# Interface mutations in a nanobody designed against ferredoxin-thioredoxin reductase

The target is the catalytic chain of ferredoxin-thioredoxin reductase.

Target sequence: MIESYSDSFVAMKKFAETYAKRTNTFFCNDLSITQIVLEGLAKHKDEYGAPLCPCRHYDDKSEEVASTYWNCPCVPMRERKECHCMLFLTKDNEFAGSSQTL

Starting nanobody, numbered sequentially along its chain: EVQLLESGGGLVQPGGSLRLSCAASGFTFRIYYMSWVRQAPGKGPEWVSGIDRYGDYSYYADSVKGRFTISRDNSKNTLYLQMNSLRAEDTAVYYCARSIIGSGVDNIDYRGQGTLVTVSS

All structures, and all effects of mutations on binding, are computed rather than measured.

## I31->M

The mutation I31->M, in the binder's CDR1, is predicted to strengthen binding. Isoleucine lies against target M86 and F95, and methionine keeps both while also reaching target I33. Its longer, unbranched side chain may fit this nonpolar patch more easily. Binder Y59 also gains packing against target R56. This candidate becomes the reference, the design on which further mutations are made and judged.

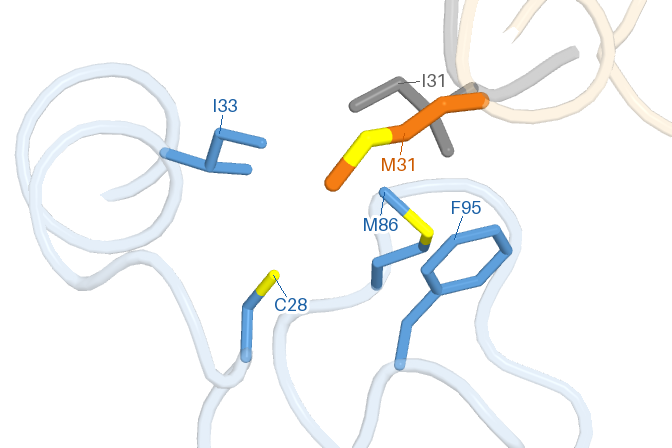
I31->M near target I33, M86 and F95, with the old side chain in gray, the new one in orange and target residues in blue. Each close-up shows one of several predicted models, with close polar atoms joined by dashes; the description keeps to bonds found in a majority of the models.

## Y57->I

With Y57->I in CDR2, predicted affinity decreases sharply. The tyrosine rests on target H84, whereas isoleucine only grazes target R56. Binder Y59 also loses its hydrogen bond to R56, and new contacts between binder Y33 and target C55 do not compensate. A flat aromatic ring probably covers the histidine better than a short, branched chain can.

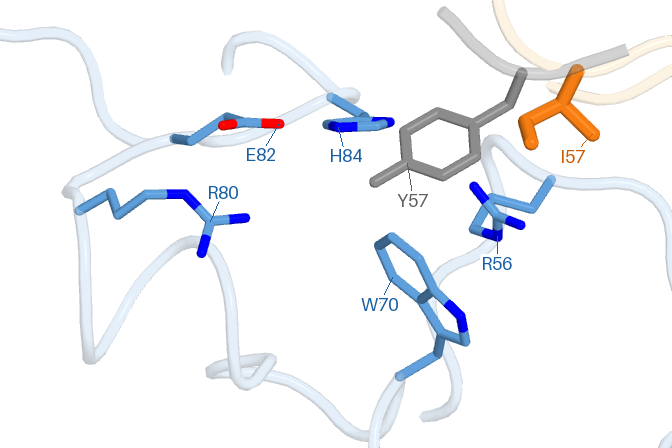
Y57->I with target R56, W70, E82 and H84.

## I100->V and I101->L

The candidate pairing I100->V with I101->L in CDR3 is more likely to bind, by the model. V100 retains the contacts with target helix residues I33 and I36. L101 stays on target I36, V37 and P54 but leaves C55, and binder M31 no longer reaches target I33. These contacts do not explain the gain, and neither mutation can be credited alone. Both enter the reference.

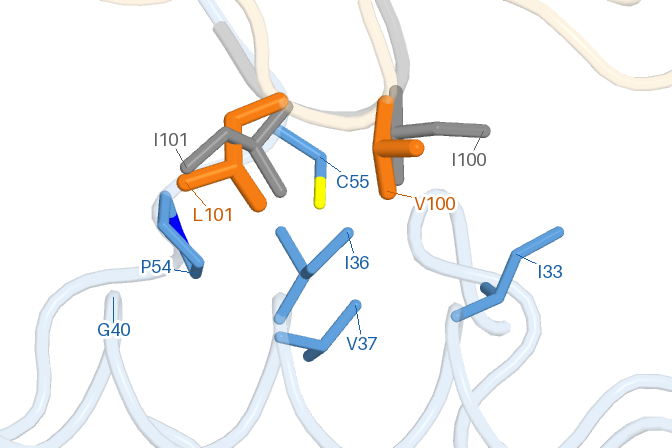
I100->V and I101->L beside target I33, I36, V37, P54 and C55.

## R53->G and Y59->K

Together, the CDR2 mutations R53->G and Y59->K are predicted to weaken binding greatly. In the reference, R53 hydrogen-bonds to the backbone of target H84 and lies against M86, while Y59 hydrogen-bonds to target R56 and touches both R56 and H57. The model cannot place the mutant reliably on the target, so its contacts are unknown. The pair is dropped.

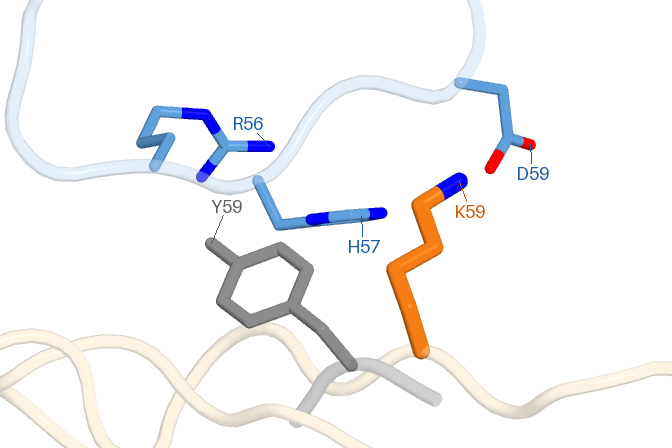
Y59->K with target R56, H57 and D59.

## R53->V and S103->Q

Combining R53->V with S103->Q in CDR3 makes the nanobody much less likely to bind, by the model. Valine still touches target M86, but its side chain cannot hydrogen-bond to the H84 backbone. Q103 trades the serine's packing on target H57 for hydrogen bonds to target H44, K61 and the P54 backbone. Elsewhere, binder D52 and Y54 engage target H84, while binder M31 leaves target M86. Extra hydrogen bonds evidently do not guarantee a better design, though the loss cannot be assigned to either mutation.

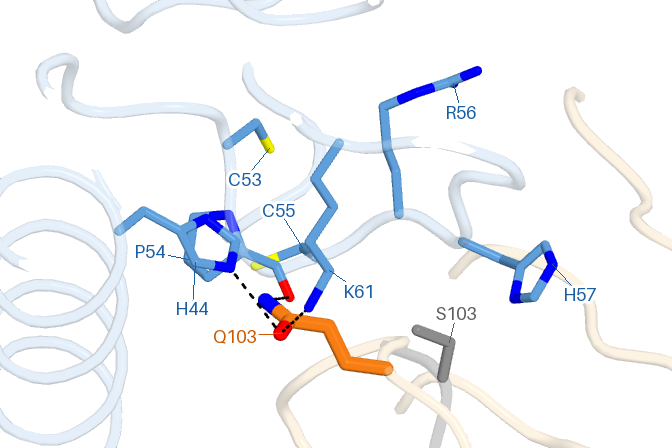
S103->Q among target H44, P54, H57 and K61.

## G102->M

Predicted affinity decreases with G102->M in CDR3. The backbone hydrogen bond to target P54 persists, and the new side chain lies along target C55, R56 and H57. Binder Y33 also gains contacts with target C55 and the H84 backbone, and binder Y54 hydrogen-bonds to target E94. Added contacts do not explain a loss, although M102 and Y33 may compete for room around C55. The reference keeps glycine.

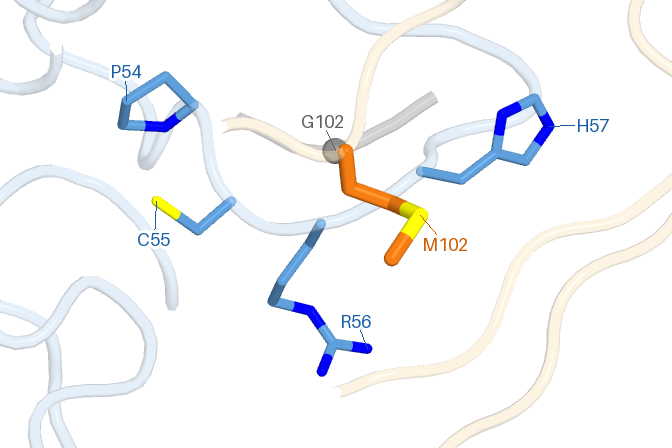
G102->M beside target P54, C55, R56 and H57.

## Y33->I

In CDR1, Y33->I is predicted to strengthen binding. The tyrosine only brushes target C55 and H57, whereas isoleucine packs against C55. A compact aliphatic side chain seems to suit the surface around this cysteine better than a bulky ring with a polar tip. The mutation is carried forward.

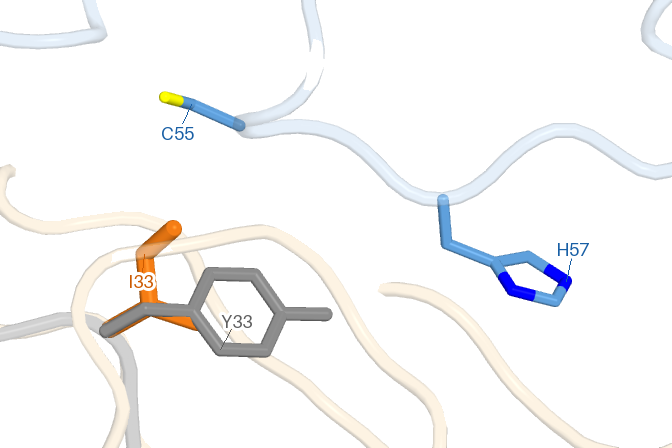
Y33->I with target C55 and H57.

## R53->G

On its own, R53->G causes a large decrease in predicted affinity. The reference arginine hydrogen-bonds to the backbone of target H84 and lies across C85 and M86, while glycine makes no lasting contact with the target. Arginine probably suits this site because it combines a long chain for packing with a tip that donates hydrogen bonds. R53 stays.

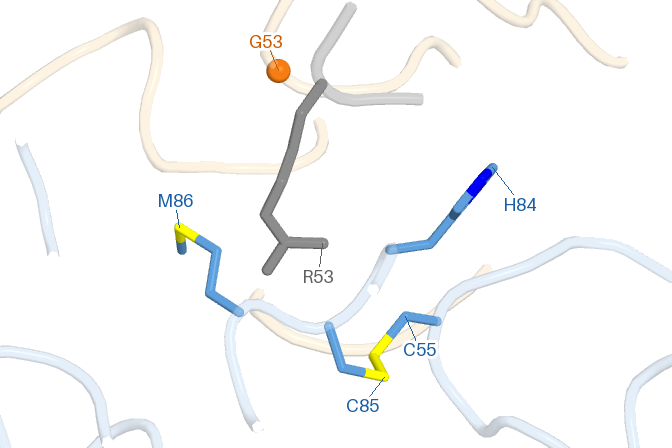
R53->G near target H84, C85 and M86.

## S103->K

The S103->K candidate is less likely to bind, by the model. In the current reference, serine both touches target H57 and hydrogen-bonds to it. Lysine preserves the contact but loses the bond, which suggests that a small hydroxyl is better placed here than a long, charged side chain. Serine is retained.

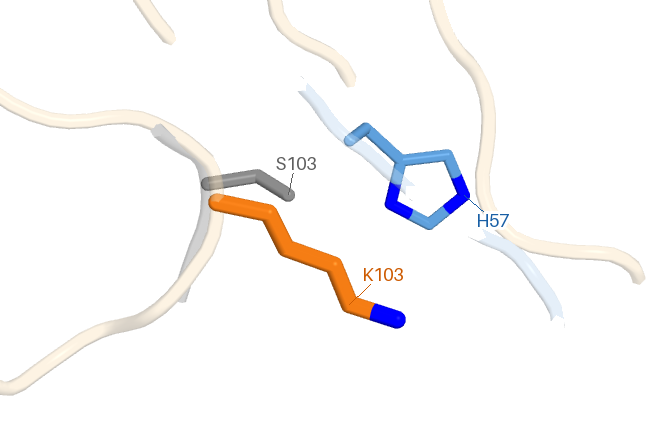
S103->K next to target H57.

## I33->L

The binder mutation I33->L leaves predicted affinity about the same. Leucine meets target C55 as isoleucine does, so the position appears to tolerate either branching pattern in an aliphatic side chain of this size. The reference keeps isoleucine.

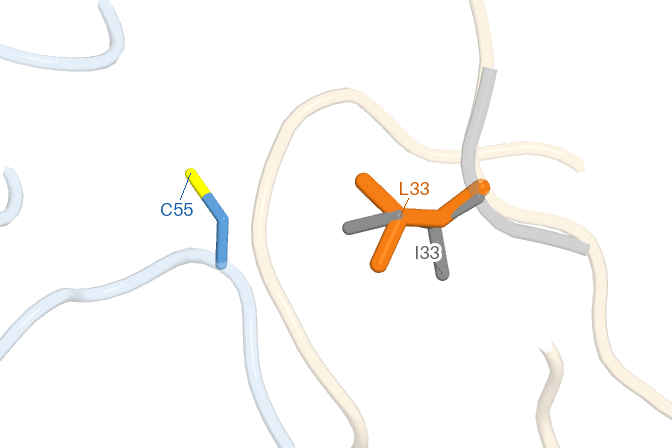
Binder I33->L next to target C55.

## M31->L

With M31->L, the nanobody is about as likely to bind as the reference, by the model. Leucine holds the contacts with target M86 and F95 and adds target I33, while binder Y54 also comes against M86. These additions bring no clear benefit, so touching target I33 does not seem decisive at this position. Methionine remains.

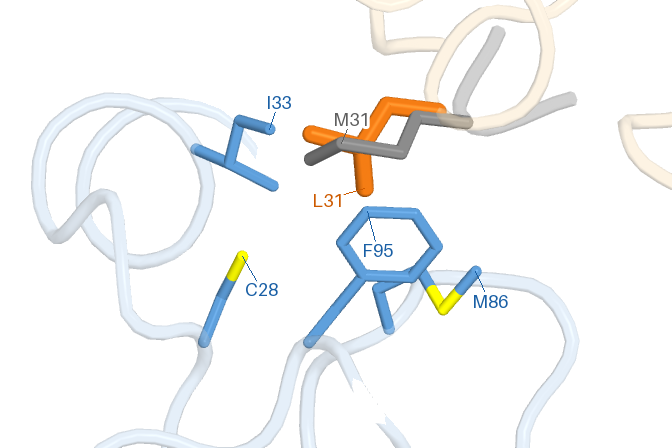
M31->L among target C28, I33, M86 and F95.

## V100->D

V100->D is predicted to weaken binding severely. Valine sits against target I33 and I36, but aspartate makes only glancing contact with I36. The disruption spreads along CDR3: L101 loses target V37 and P54, and G102 loses its backbone hydrogen bond to P54. New contacts from binder Y57 and V105 do not make up for this. The likely cause is the cost of burying a charge against a hydrophobic helix face, and the candidate is discarded.

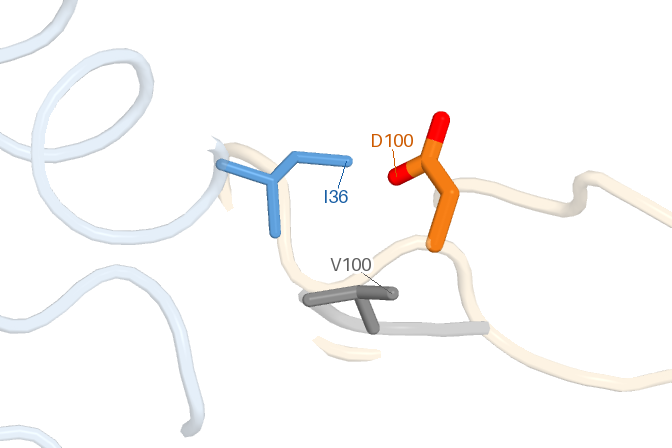
V100->D near target I36, with the old binder laid onto the new pose.

## M31->A

Predicted affinity decreases when M31->A is introduced. Alanine still touches target F95 but no longer reaches M86. Isoleucine, methionine and leucine all contact both, which suggests that this position needs enough nonpolar bulk to span them. The reference is unchanged.

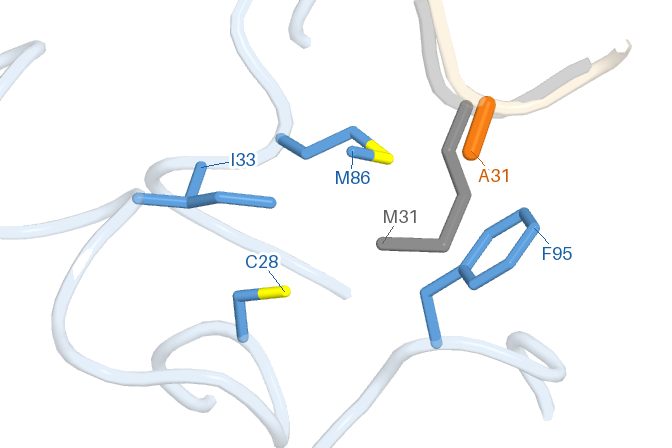
M31->A with target C28, I33, M86 and F95.

## M31->Y and Y59->H

A candidate carrying M31->Y and Y59->H is far less likely to bind, by the model. Y31 keeps target F95 and hydrogen-bonds to target N29, but gives up M86. H59 stays on target H57 without the tyrosine's hydrogen bond to R56. Binder T28 also leaves target F95, which binder Y54 now touches. Either mutation could account for the loss, and neither is kept.

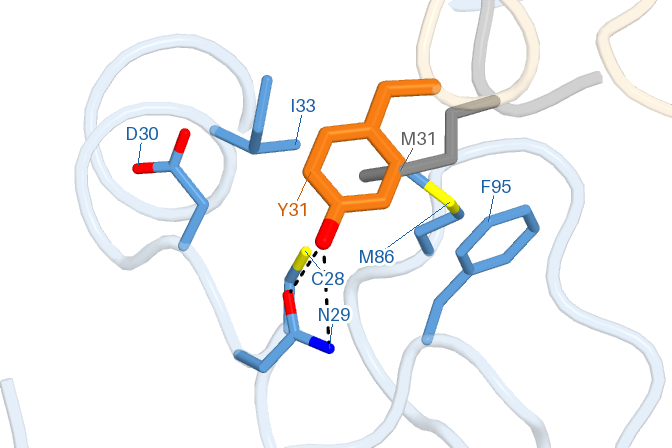
M31->Y near target N29, I33, M86 and F95.

## R30->W

The CDR1 mutation R30->W decreases predicted affinity steeply. Arginine forms a salt bridge with target E94 and rests against F95. Tryptophan touches both residues but has no charge to pair with the glutamate. Packing apparently cannot replace that electrostatic interaction, and R30 is retained.

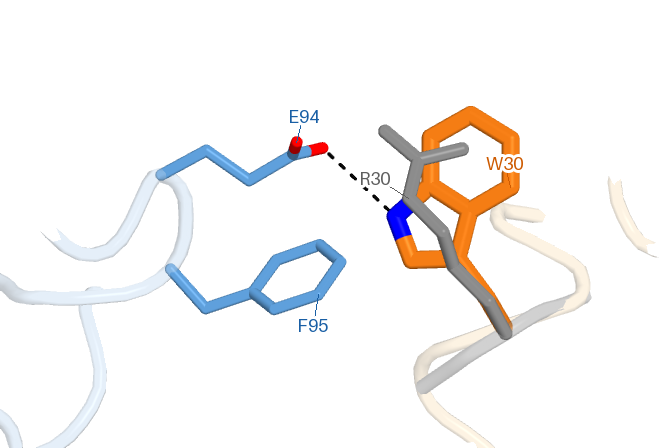
R30->W beside target E94 and F95.

## G102->M

Applied to the current reference, G102->M is predicted to strengthen binding. As before, methionine keeps the backbone hydrogen bond to target P54 and adds packing along C55, R56 and H57. This candidate differs from the earlier, unfavorable G102->M candidate only in having isoleucine instead of tyrosine at binder position 33. Both positions contact target C55, so the smaller residue plausibly leaves room for methionine to settle. M102 joins the reference.

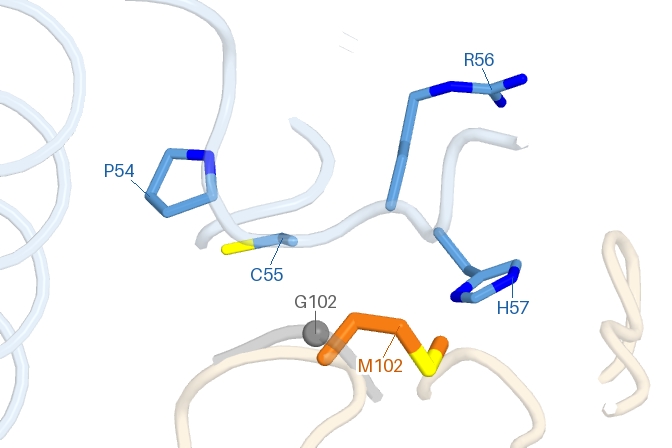
G102->M with target P54, C55, R56 and H57.

## V100->A

V100->A makes the nanobody less likely to bind, by the model. Alanine keeps target I36 but loses target I33, and a renewed contact between that residue and binder M31 does not offset the change. A methyl group is probably too small to cover this part of the helix. Valine stays.

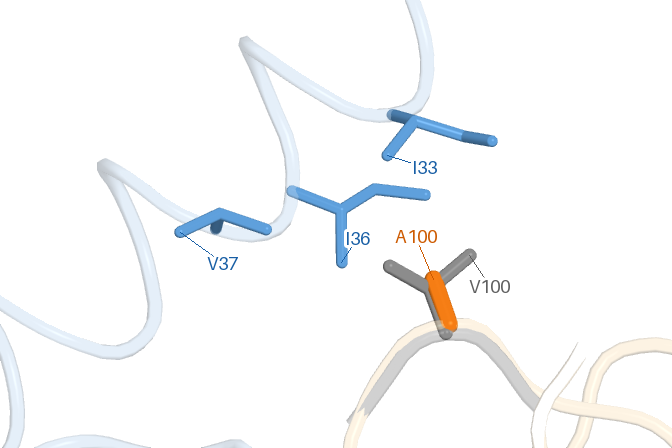
V100->A beside target I33, I36 and V37.

## Final design

The best design carries I31->M, Y33->I, I100->V, I101->L and G102->M. By the model, it is far more likely to bind than the starting nanobody, and its interface is predicted with confidence.

Final sequence: EVQLLESGGGLVQPGGSLRLSCAASGFTFRMYIMSWVRQAPGKGPEWVSGIDRYGDYSYYADSVKGRFTISRDNSKNTLYLQMNSLRAEDTAVYYCARSVLMSGVDNIDYRGQGTLVTVSS

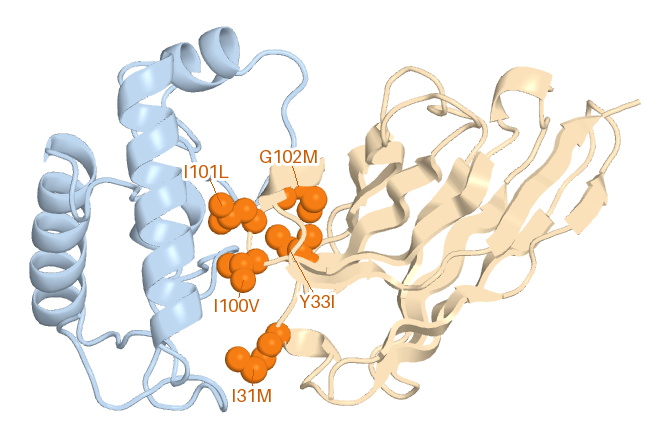
The whole final complex, with the target in pale blue, the binder in pale orange and the side chains that differ from the start as orange spheres.

## What this target wants from a binder

The predictions favor medium-sized nonpolar side chains on the target's hydrophobic surfaces. Binder V100 and L101 cover the helix at target I33, I36 and V37, and methionine or leucine at binder position 31 spans target M86 and F95. Isoleucine or leucine at binder position 33 suits target C55. Methionine at position 102 adds packing along the target's C55 to H57 loop, but its value depends on context: it is favored with binder I33 and disfavored with Y33.

Around these patches, the predictions favor keeping the original polar and aromatic residues. Single mutations support binder R30 for its salt bridge with target E94, binder R53 and Y57 for their contacts with target H84, and the small binder S103 beside target H57. Binder Y59 hydrogen-bonds to target R56, but the evidence for keeping it comes only from paired mutations.

The changes to avoid, by the model, are a negative charge at position 100, alanine at 31 or 100, loss of either arginine at 30 or 53, and exchange of the ring at 57 for a short, branched chain. New contacts are not a dependable substitute for the ones these positions already make.